The starting design was a 78-residue minibinder that sat against its target, phosphoribosyl-AMP cyclohydrolase, using two helices and a loop.

Target sequence: MSIKKTIVAGVGLSLMFSGAALGGGISEQAVIDAQERWGKGIVEIAALYANGGDYKARATDHIQKLYAYGDTDVMFKPTLAAEDQFRETFDEALRYFIGADGTEDSGFATKGWTQVRWENNGIYTGDKVAMAMGNYFFTDPDGKEVKVEYTFGYLKGADGNLKINLHHSSLPYSP

Starting binder: NDGKTLEERMKELRIKIHKLFGDNMVQTAEAIKAGGLTQYSSNEKILEAIIANPNTSPAFRAKAEEYLAQLRELLRQQ

Modelled complex:
Amino acid sequence: MSIKKTIVAGVGLSLMFSGAALGGGISEQAVIDAQERWGKGIVEIAALYANGGDYKARATDHIQKLYAYGDTDVMFKPTLAAEDQFRETFDEALRYFIGADGTEDSGFATKGWTQVRWENNGIYTGDKVAMAMGNYFFTDPDGKEVKVEYTFGYLKGADGNLKINLHHSSLPYSP
Amino acid sequence: NDGKTLEERMKELRIKIHKLFGDNMVQTAEAIKAGGLTQYSSNEKILEAIIANPNTSPAFRAKAEEYLAQLRELLRQQ
């Protein structure tokens, strides 16, 4: 008894290249990719510091590529900043990440962080502006996480890459 | 007396205290939580919480005790 079954396995490869046009709005994935680049940078700076590498050059590159200093005002209040509370200049931001003798800055990026894990509460994306808010978790050399609250604002740079123009970071409220 | 004002000495001590907290960020965050404080609590209260937390390492506790003593001396002079 023959069962005749003709299945036309039409591999209709419908390549839907949508939405990637120049001048399109910022995608949620672009924000997630920017978060991942930021976190990777922190881990790389920390590793270079621990191994006697050029962590200062890497931190300089991190800020140059990811923050809008020199392009527009950057609103930055990092977690550990108390005396120089707002890091309005590139050099103030760099000092925060790598430390400086005689200042309050211990070097946030030189603490041996091995991972940054993101837990987004919300991402807003527009044509030229994006914002994200949530938690990020910094893993120390002992494998312990520090929970920190973040807010990032992004502008679309001239090269199409996102640049941070707002960064606020704080420890969670603890009643 | 090295010619510095009380205000200048207090600022220098605050910088040292904040650097100490940053150098020990994980333990400081733990002590703030254990003490029922926030990151906006006074330096005196945060130093006390660090000292009181049994999980604080001996080296961190010793430095916190040193700075708390210095802070209290400057506060007495105000």
């Amino acid at each position: 008894m023959s069962i005749k079954k003709t299945i036309v396995a039409g591999v209709g490869l419908s390549l839907m290249f949508s939405g990637a046009a120049l001048g399109g709005g910022i995608s949620e994935q672009a924000v997630i990719d920017a978060q991942e680049r930021w976190g990777k940078g922190i881990v790389e700076i920390a590793a270079l510091y621990a191994n006697g590498g050029d962590y200062k050059a890497r931190a300089t590159d991190h800020i140059q590529k990811l923050y809008a200093y020199g392009d527009t005002d950057v609103m930055f209040k990092p977690t550990l900043a108390a005396e120089d509370q707002f890091r309005e200049t590139f050099d103030e931001a760099l000092r925060y990440f790598i430390g400086a003798d005689g200042t309050e800055d211990s070097g946030f990026a030189t603490k041996g962080w091995t991972q940054v894990r993101w837990e987004n509460n919300g991402i807003y994306t527009g044509d030229k502006v994006a914002m994200a808010m949530g938690n990020y978790f910094f893993t120390d050399p002992d494998g312990k996480e520090v929970k920190v609250e973040y807010t990032f604002g992004y502008l679309k740079g001239a090269d199409g890459n996102l640049k941070i123009n707002l960064h606020h970071s704080s420890l969670p409220y603890s009643p | 007396n090295d010619g510095k004002t009380l205000e200048e000495r207090m600022k220098e001590l605050r910088i040292k205290i904040h650097k100490l907290f940053g150098d020990n960020m994980v333990q400081t965050a733990e002590a703030i939580k254990a003490g029922g404080l926030t990151q906006y609590s006074s330096n005196e209260k945060i130093l006390e919480a660090i000292i009181a937390n049994p999980n604080t390492s001996p080296a961190f506790r010793a430095k916190a005790e040193e700075y708390l003593a210095q802070l209290r001396e400057l506060l007495r002079q105000q």

On the binder's first helix, R14 formed a salt bridge with target E83, I15 touched target T103, H18 lay against target A82 and E83, and the backbone of G22 hydrogen-bonded to target K111. The second helix met a more hydrophobic surface, with M25 against target L80, F108 and W113, V26 against target V146, and A29 against target L171. In the binder's loop, T38 rested on target Y173 and Q39 hydrogen-bonded to the backbone of target L171.

All structures and effects described here came from predicting and scoring the interface by computer, not from measurement.

## Trial 1: R14F

The binder replacement R14F was predicted to be deleterious. Arginine had paired with target E83, and phenylalanine has no charge to offer that carboxylate. Losing the salt bridge was a plausible cause, although the variant could not be placed reliably on the target.

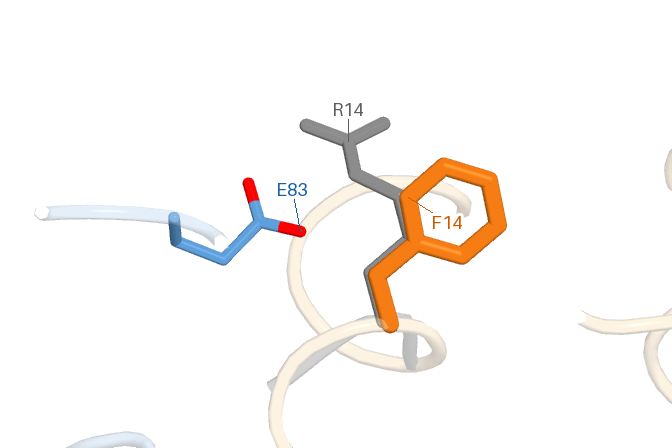
R14F beside target E83, with the old side chain in gray, the new one in orange and the target in blue. Each close-up shows one of several predicted models, with close polar atoms joined by dashes; some don't hold up in repeat predictions, and the text doesn't count them.

## Trial 2: K19E

With K19E, on the first helix, predicted affinity fell. The lysine had only grazed the target loop from T103 to S106, and the variant had no dependable binding position. Because that loop includes the acidic E104 and D105, charge repulsion may have been responsible.

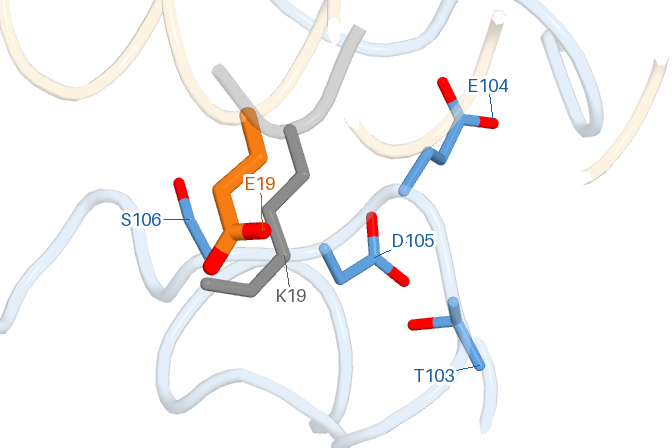
K19E with target T103, E104, D105 and S106.

## Trial 3: G22K

The G22K variant was predicted to bind worse than the starting design. Glycine had bonded to target K111 through its backbone. Adding a long, positive side chain might have crowded the site or repelled that lysine, but the modelled complex was too uncertain to tell.

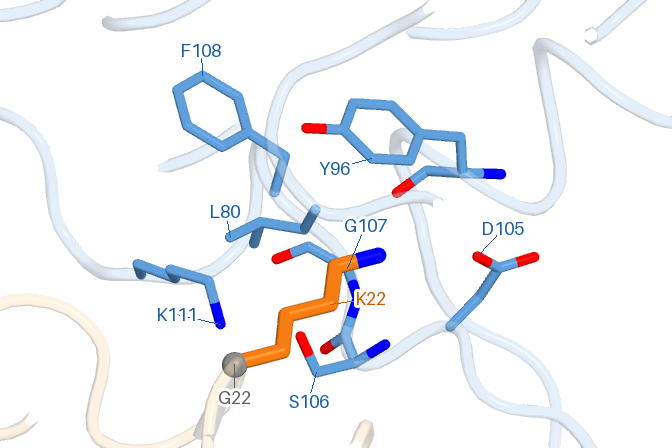
G22K laid onto the earlier design's pose, near target L80, Y96, S106 and K111.

## Trial 4: H18R

H18R raised predicted affinity sharply and became the running best. Arginine kept histidine's contact with target A82 but lost the one with E83. Elsewhere, binder V26 gained contact with target W113, binder Q39 met target S170, and the backbone of binder L37 hydrogen-bonded to target S174. The arginine's own contacts did not explain the gain, which may have reflected better seating of the whole binder.

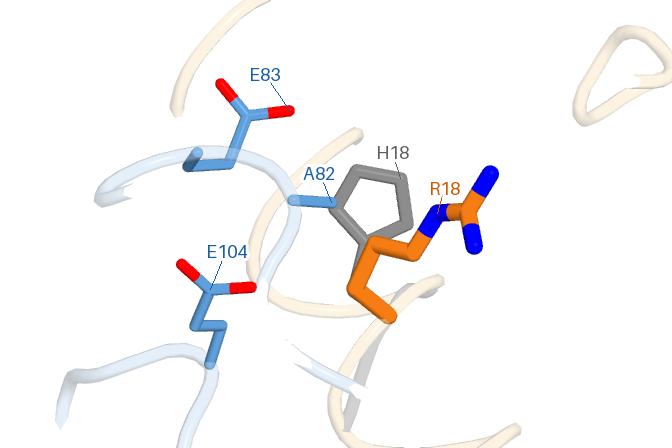
H18R with target A82, E83 and E104.

## Trial 5: R18K

Predicted affinity fell steeply with R18K. Arginine had rested on target A82, whereas the lysine variant found no convincing placement. Both residues are positive, so charge alone seemed insufficient to account for the arginine's effect.

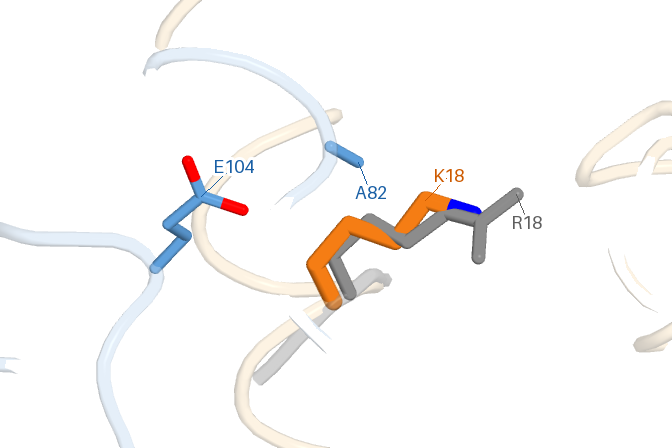
R18K beside target A82 and E104.

## Trial 6: G22W

G22W was predicted to be strongly deleterious. It put the largest side chain where glycine had brought the binder's backbone within bonding distance of target K111. Crowding was a reasonable inference, though no trustworthy complex emerged to confirm it.

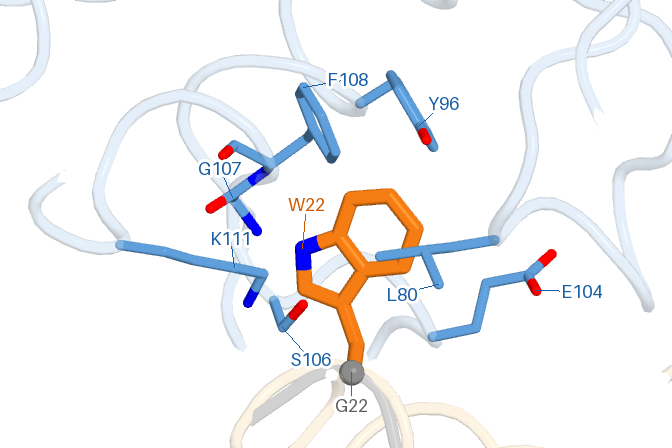
G22W laid onto the earlier design's pose, near target L80, Y96, F108 and K111.

## Trial 7: M25F

The M25F variant was predicted to bind better, and this second-helix replacement joined H18R in the running best. Methionine had touched target L80, F108, K111 and W113. Phenylalanine kept these neighbours and also reached target T79, V146 and L171, suggesting that its broad, rigid ring filled the largely hydrophobic site more fully. Binder Q39 also gained a hydrogen bond to the backbone of target T79.

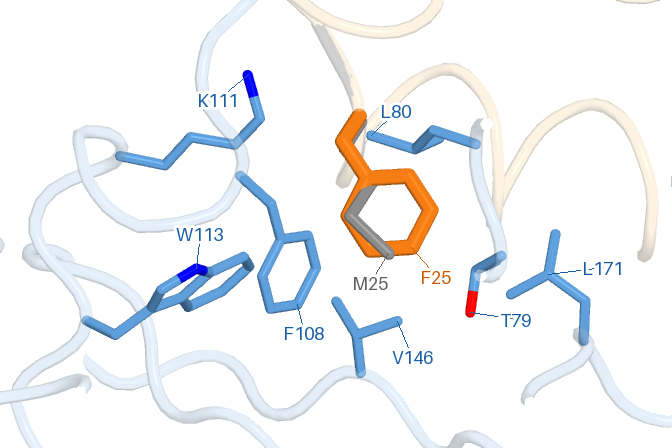
M25F among target T79, L80, F108, K111, W113, V146 and L171.

## Trial 8: Q39E

Q39E, in the binder's loop, caused a large fall in predicted affinity. Glutamine had hydrogen-bonded to the backbones of target T79 and L171. Glutamate still touched both but kept only the bond to L171. Binder F25 also lost contact with target L171, and new interactions of binder I32 with target L171 and binder Y40 with target H168 did not compensate.

Glutamine's amide can donate a hydrogen bond, while a charged carboxylate can only accept one and is costly to remove from water. That difference probably mattered more than the similarity in shape.

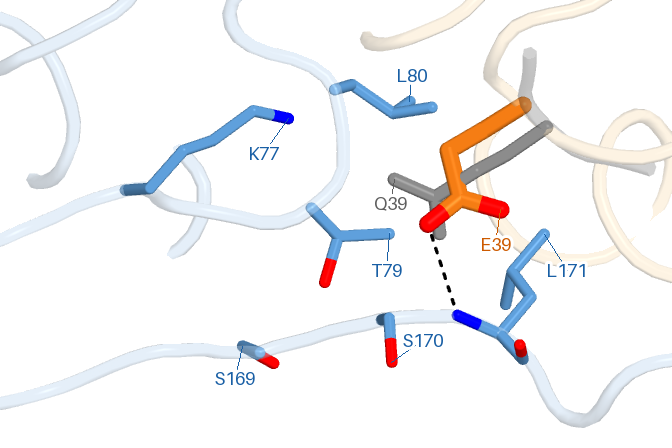
Q39E with target K77, T79, S170 and L171.

## Trial 9: G22Q

Predicted affinity rose with G22Q, which was carried forward alongside H18R and M25F. In place of glycine's backbone bond to target K111, glutamine lay against target Y96 and hydrogen-bonded to target D105 and the backbones of E104 and S106. Its own backbone also bonded to target S106.

Nearby, binder R18 gained a hydrogen bond to the backbone of target L80, and binder K19 to those of target A100 and T103, although binder F25 lost touch with target K111 and L171. A neutral amide, able to both donate and accept, appeared well suited to this polar loop.

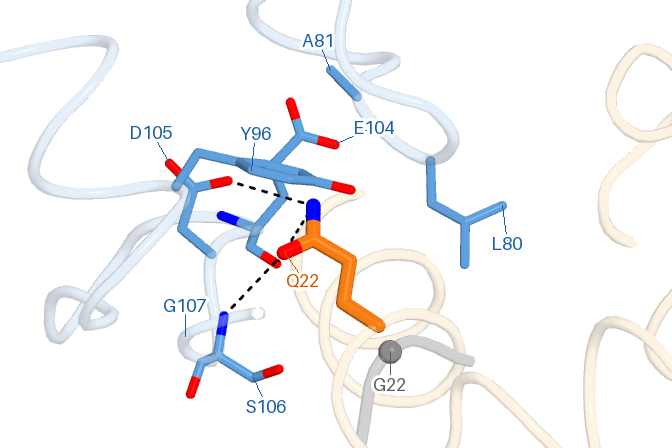
G22Q with target Y96, E104, D105 and S106.

## Trial 10: Q22V

The Q22V variant was predicted to bind far worse than the running best. Valine touched target L80 but retained neither the contact with target Y96 nor any of glutamine's hydrogen bonds. Binder I32 gained contact with target L171, yet added nonpolar packing apparently could not replace the polar network.

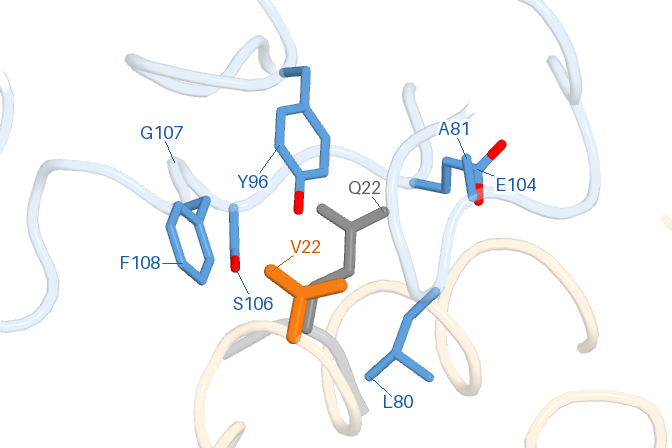
Q22V with target L80, Y96, E104 and S106.

## Trial 11: K19R

K19R was predicted to be neutral, so lysine stayed. Like lysine, arginine hydrogen-bonded to the backbones of target A100, T103 and D105 and lay against E104 and S106. Packing against target D105 was lost, as was the backbone bond from binder Q22 to target S106. Either long, positive donor seemed able to serve this acidic loop.

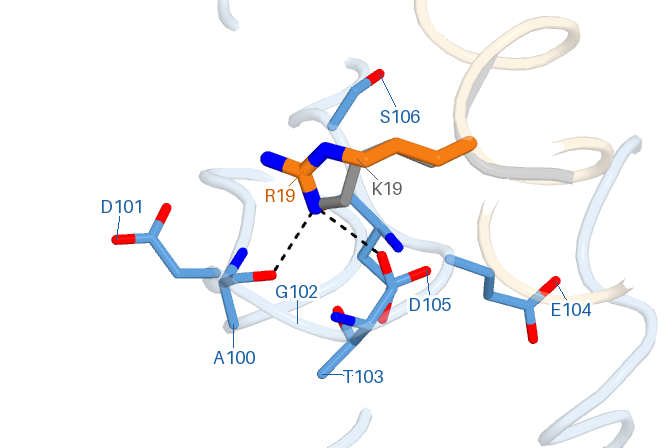
K19R beside the target loop from A100 to S106.

## Trial 12: R18A

R18A left predicted affinity essentially unchanged and was not kept. Alanine gave up arginine's bond to the backbone of target L80 and its contact with A82, touching target E104 instead. Binder I15 also reached target E104, while binder Q22 now touched target L80 and bonded to its backbone.

Arginine thus looked dispensable, despite its large earlier effect. Binder Q22 may have covered for it, which illustrates how a residue's value can depend on the surrounding sequence.

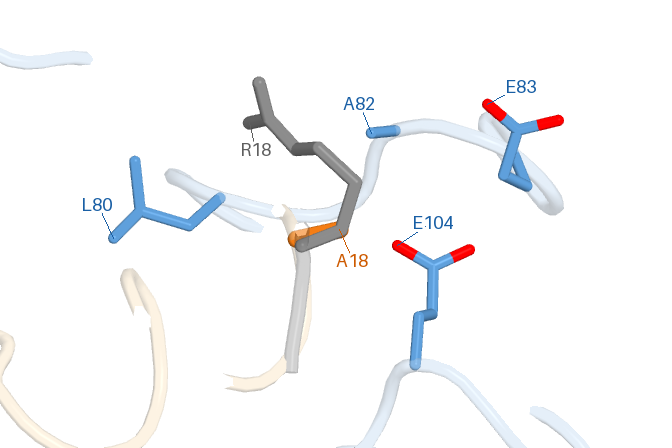
R18A with target L80, A82, E83 and E104.

## Trial 13: K19F

With K19F, predicted affinity dropped sharply. Lysine had bonded to the backbones of target A100, T103 and D105, which a phenyl ring cannot do, and the variant's placement was unreliable. Together with K19E and K19R, this pointed to a need for a positive hydrogen-bond donor.

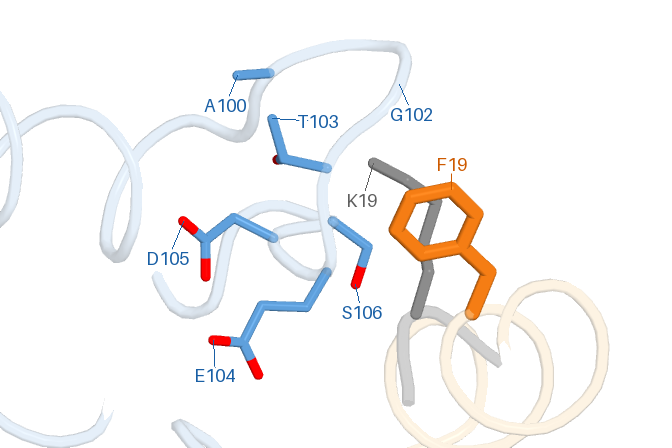
K19F with target A100, T103, E104, D105 and S106.

## Trial 14: Q22R

The replacement Q22R was predicted to be highly deleterious. Glutamine had fitted against target Y96 and the loop from E104 to S106, but arginine yielded no credible complex. Nearby acidic residues were evidently not enough to favor a positive side chain. As with lysine here, extra length and the lack of an acceptor may have spoiled the fit.

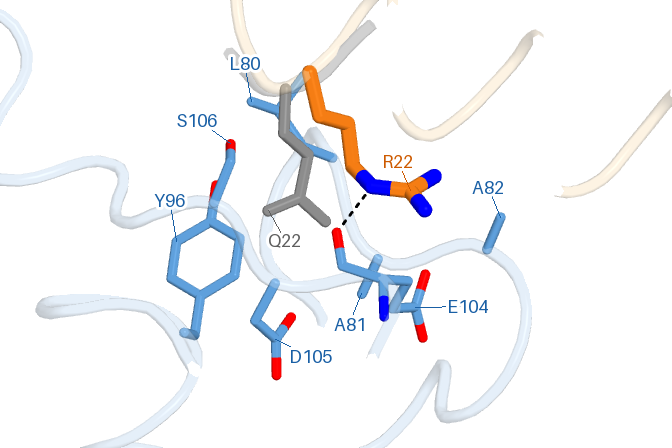
Q22R with target L80, Y96, E104, D105 and S106.

## Trial 15: R18M

The R18M variant was predicted to bind about as well as the running best, which kept its arginine. Methionine lost the hydrogen bond to target L80 but lay against target L80, A82 and E104. Binder Q22 again picked up packing and a hydrogen bond with target L80, and binder F25 regained target L171. As with alanine, neighbouring residues seemed to absorb the change.

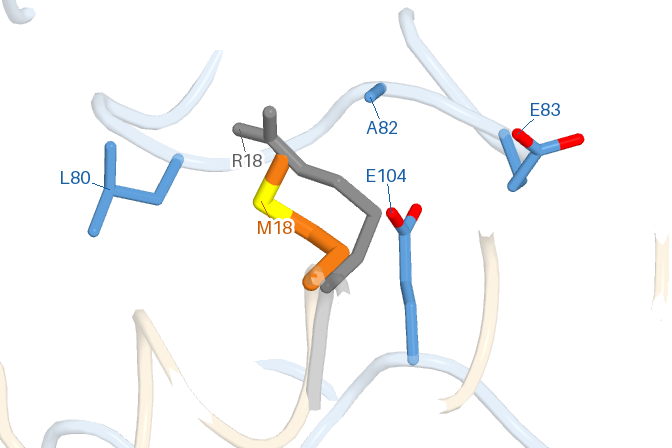
R18M with target L80, A82, E83 and E104.

## The resulting design

The best design overall carried H18R, G22Q and M25F. It was predicted to bind far better than the start, and its interface was modelled with confidence.

Final binder: NDGKTLEERMKELRIKIRKLFQDNFVQTAEAIKAGGLTQYSSNEKILEAIIANPNTSPAFRAKAEEYLAQLRELLRQQ

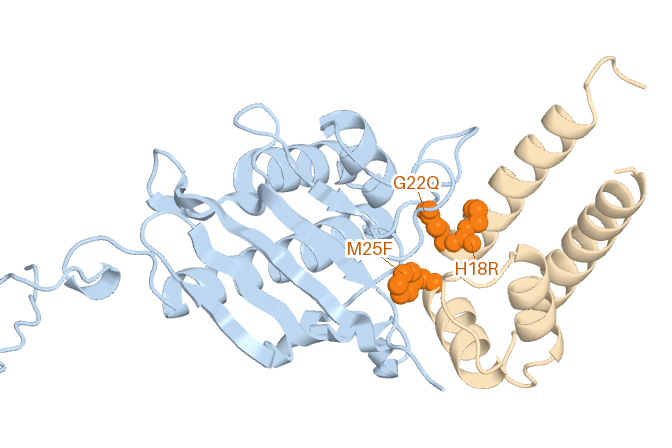
The whole final complex, with the target in pale blue, the binder in pale orange and the side chains that differ from the start as orange spheres.

## What the target wants from a binder

The predictions favored hydrogen bonding to the target loop from A100 to S106, combined with close packing on the hydrophobic surface around target L80, F108, W113 and V146. For the loop, the preferred binder residues were lysine or arginine at 19 and glutamine at 22. For the hydrophobic surface, phenylalanine at binder position 25 was favored over methionine, while a neutral amide at 39 linked the binder to the backbones of target T79 and L171.

Binder R14 supplied a salt bridge to target E83 that appeared worth keeping. Binder D23 and E30 formed others with target K111 and K144, respectively, though their contributions were untested. Arginine was favored at binder position 18 early on, but alanine and methionine served about equally once Q22 and F25 were present.

On the binder, the predictions argued against phenylalanine at 14 or 19, glutamate at 19 or 39, lysine at 18 in the background tested, and positive, bulky aromatic or short nonpolar side chains at 22.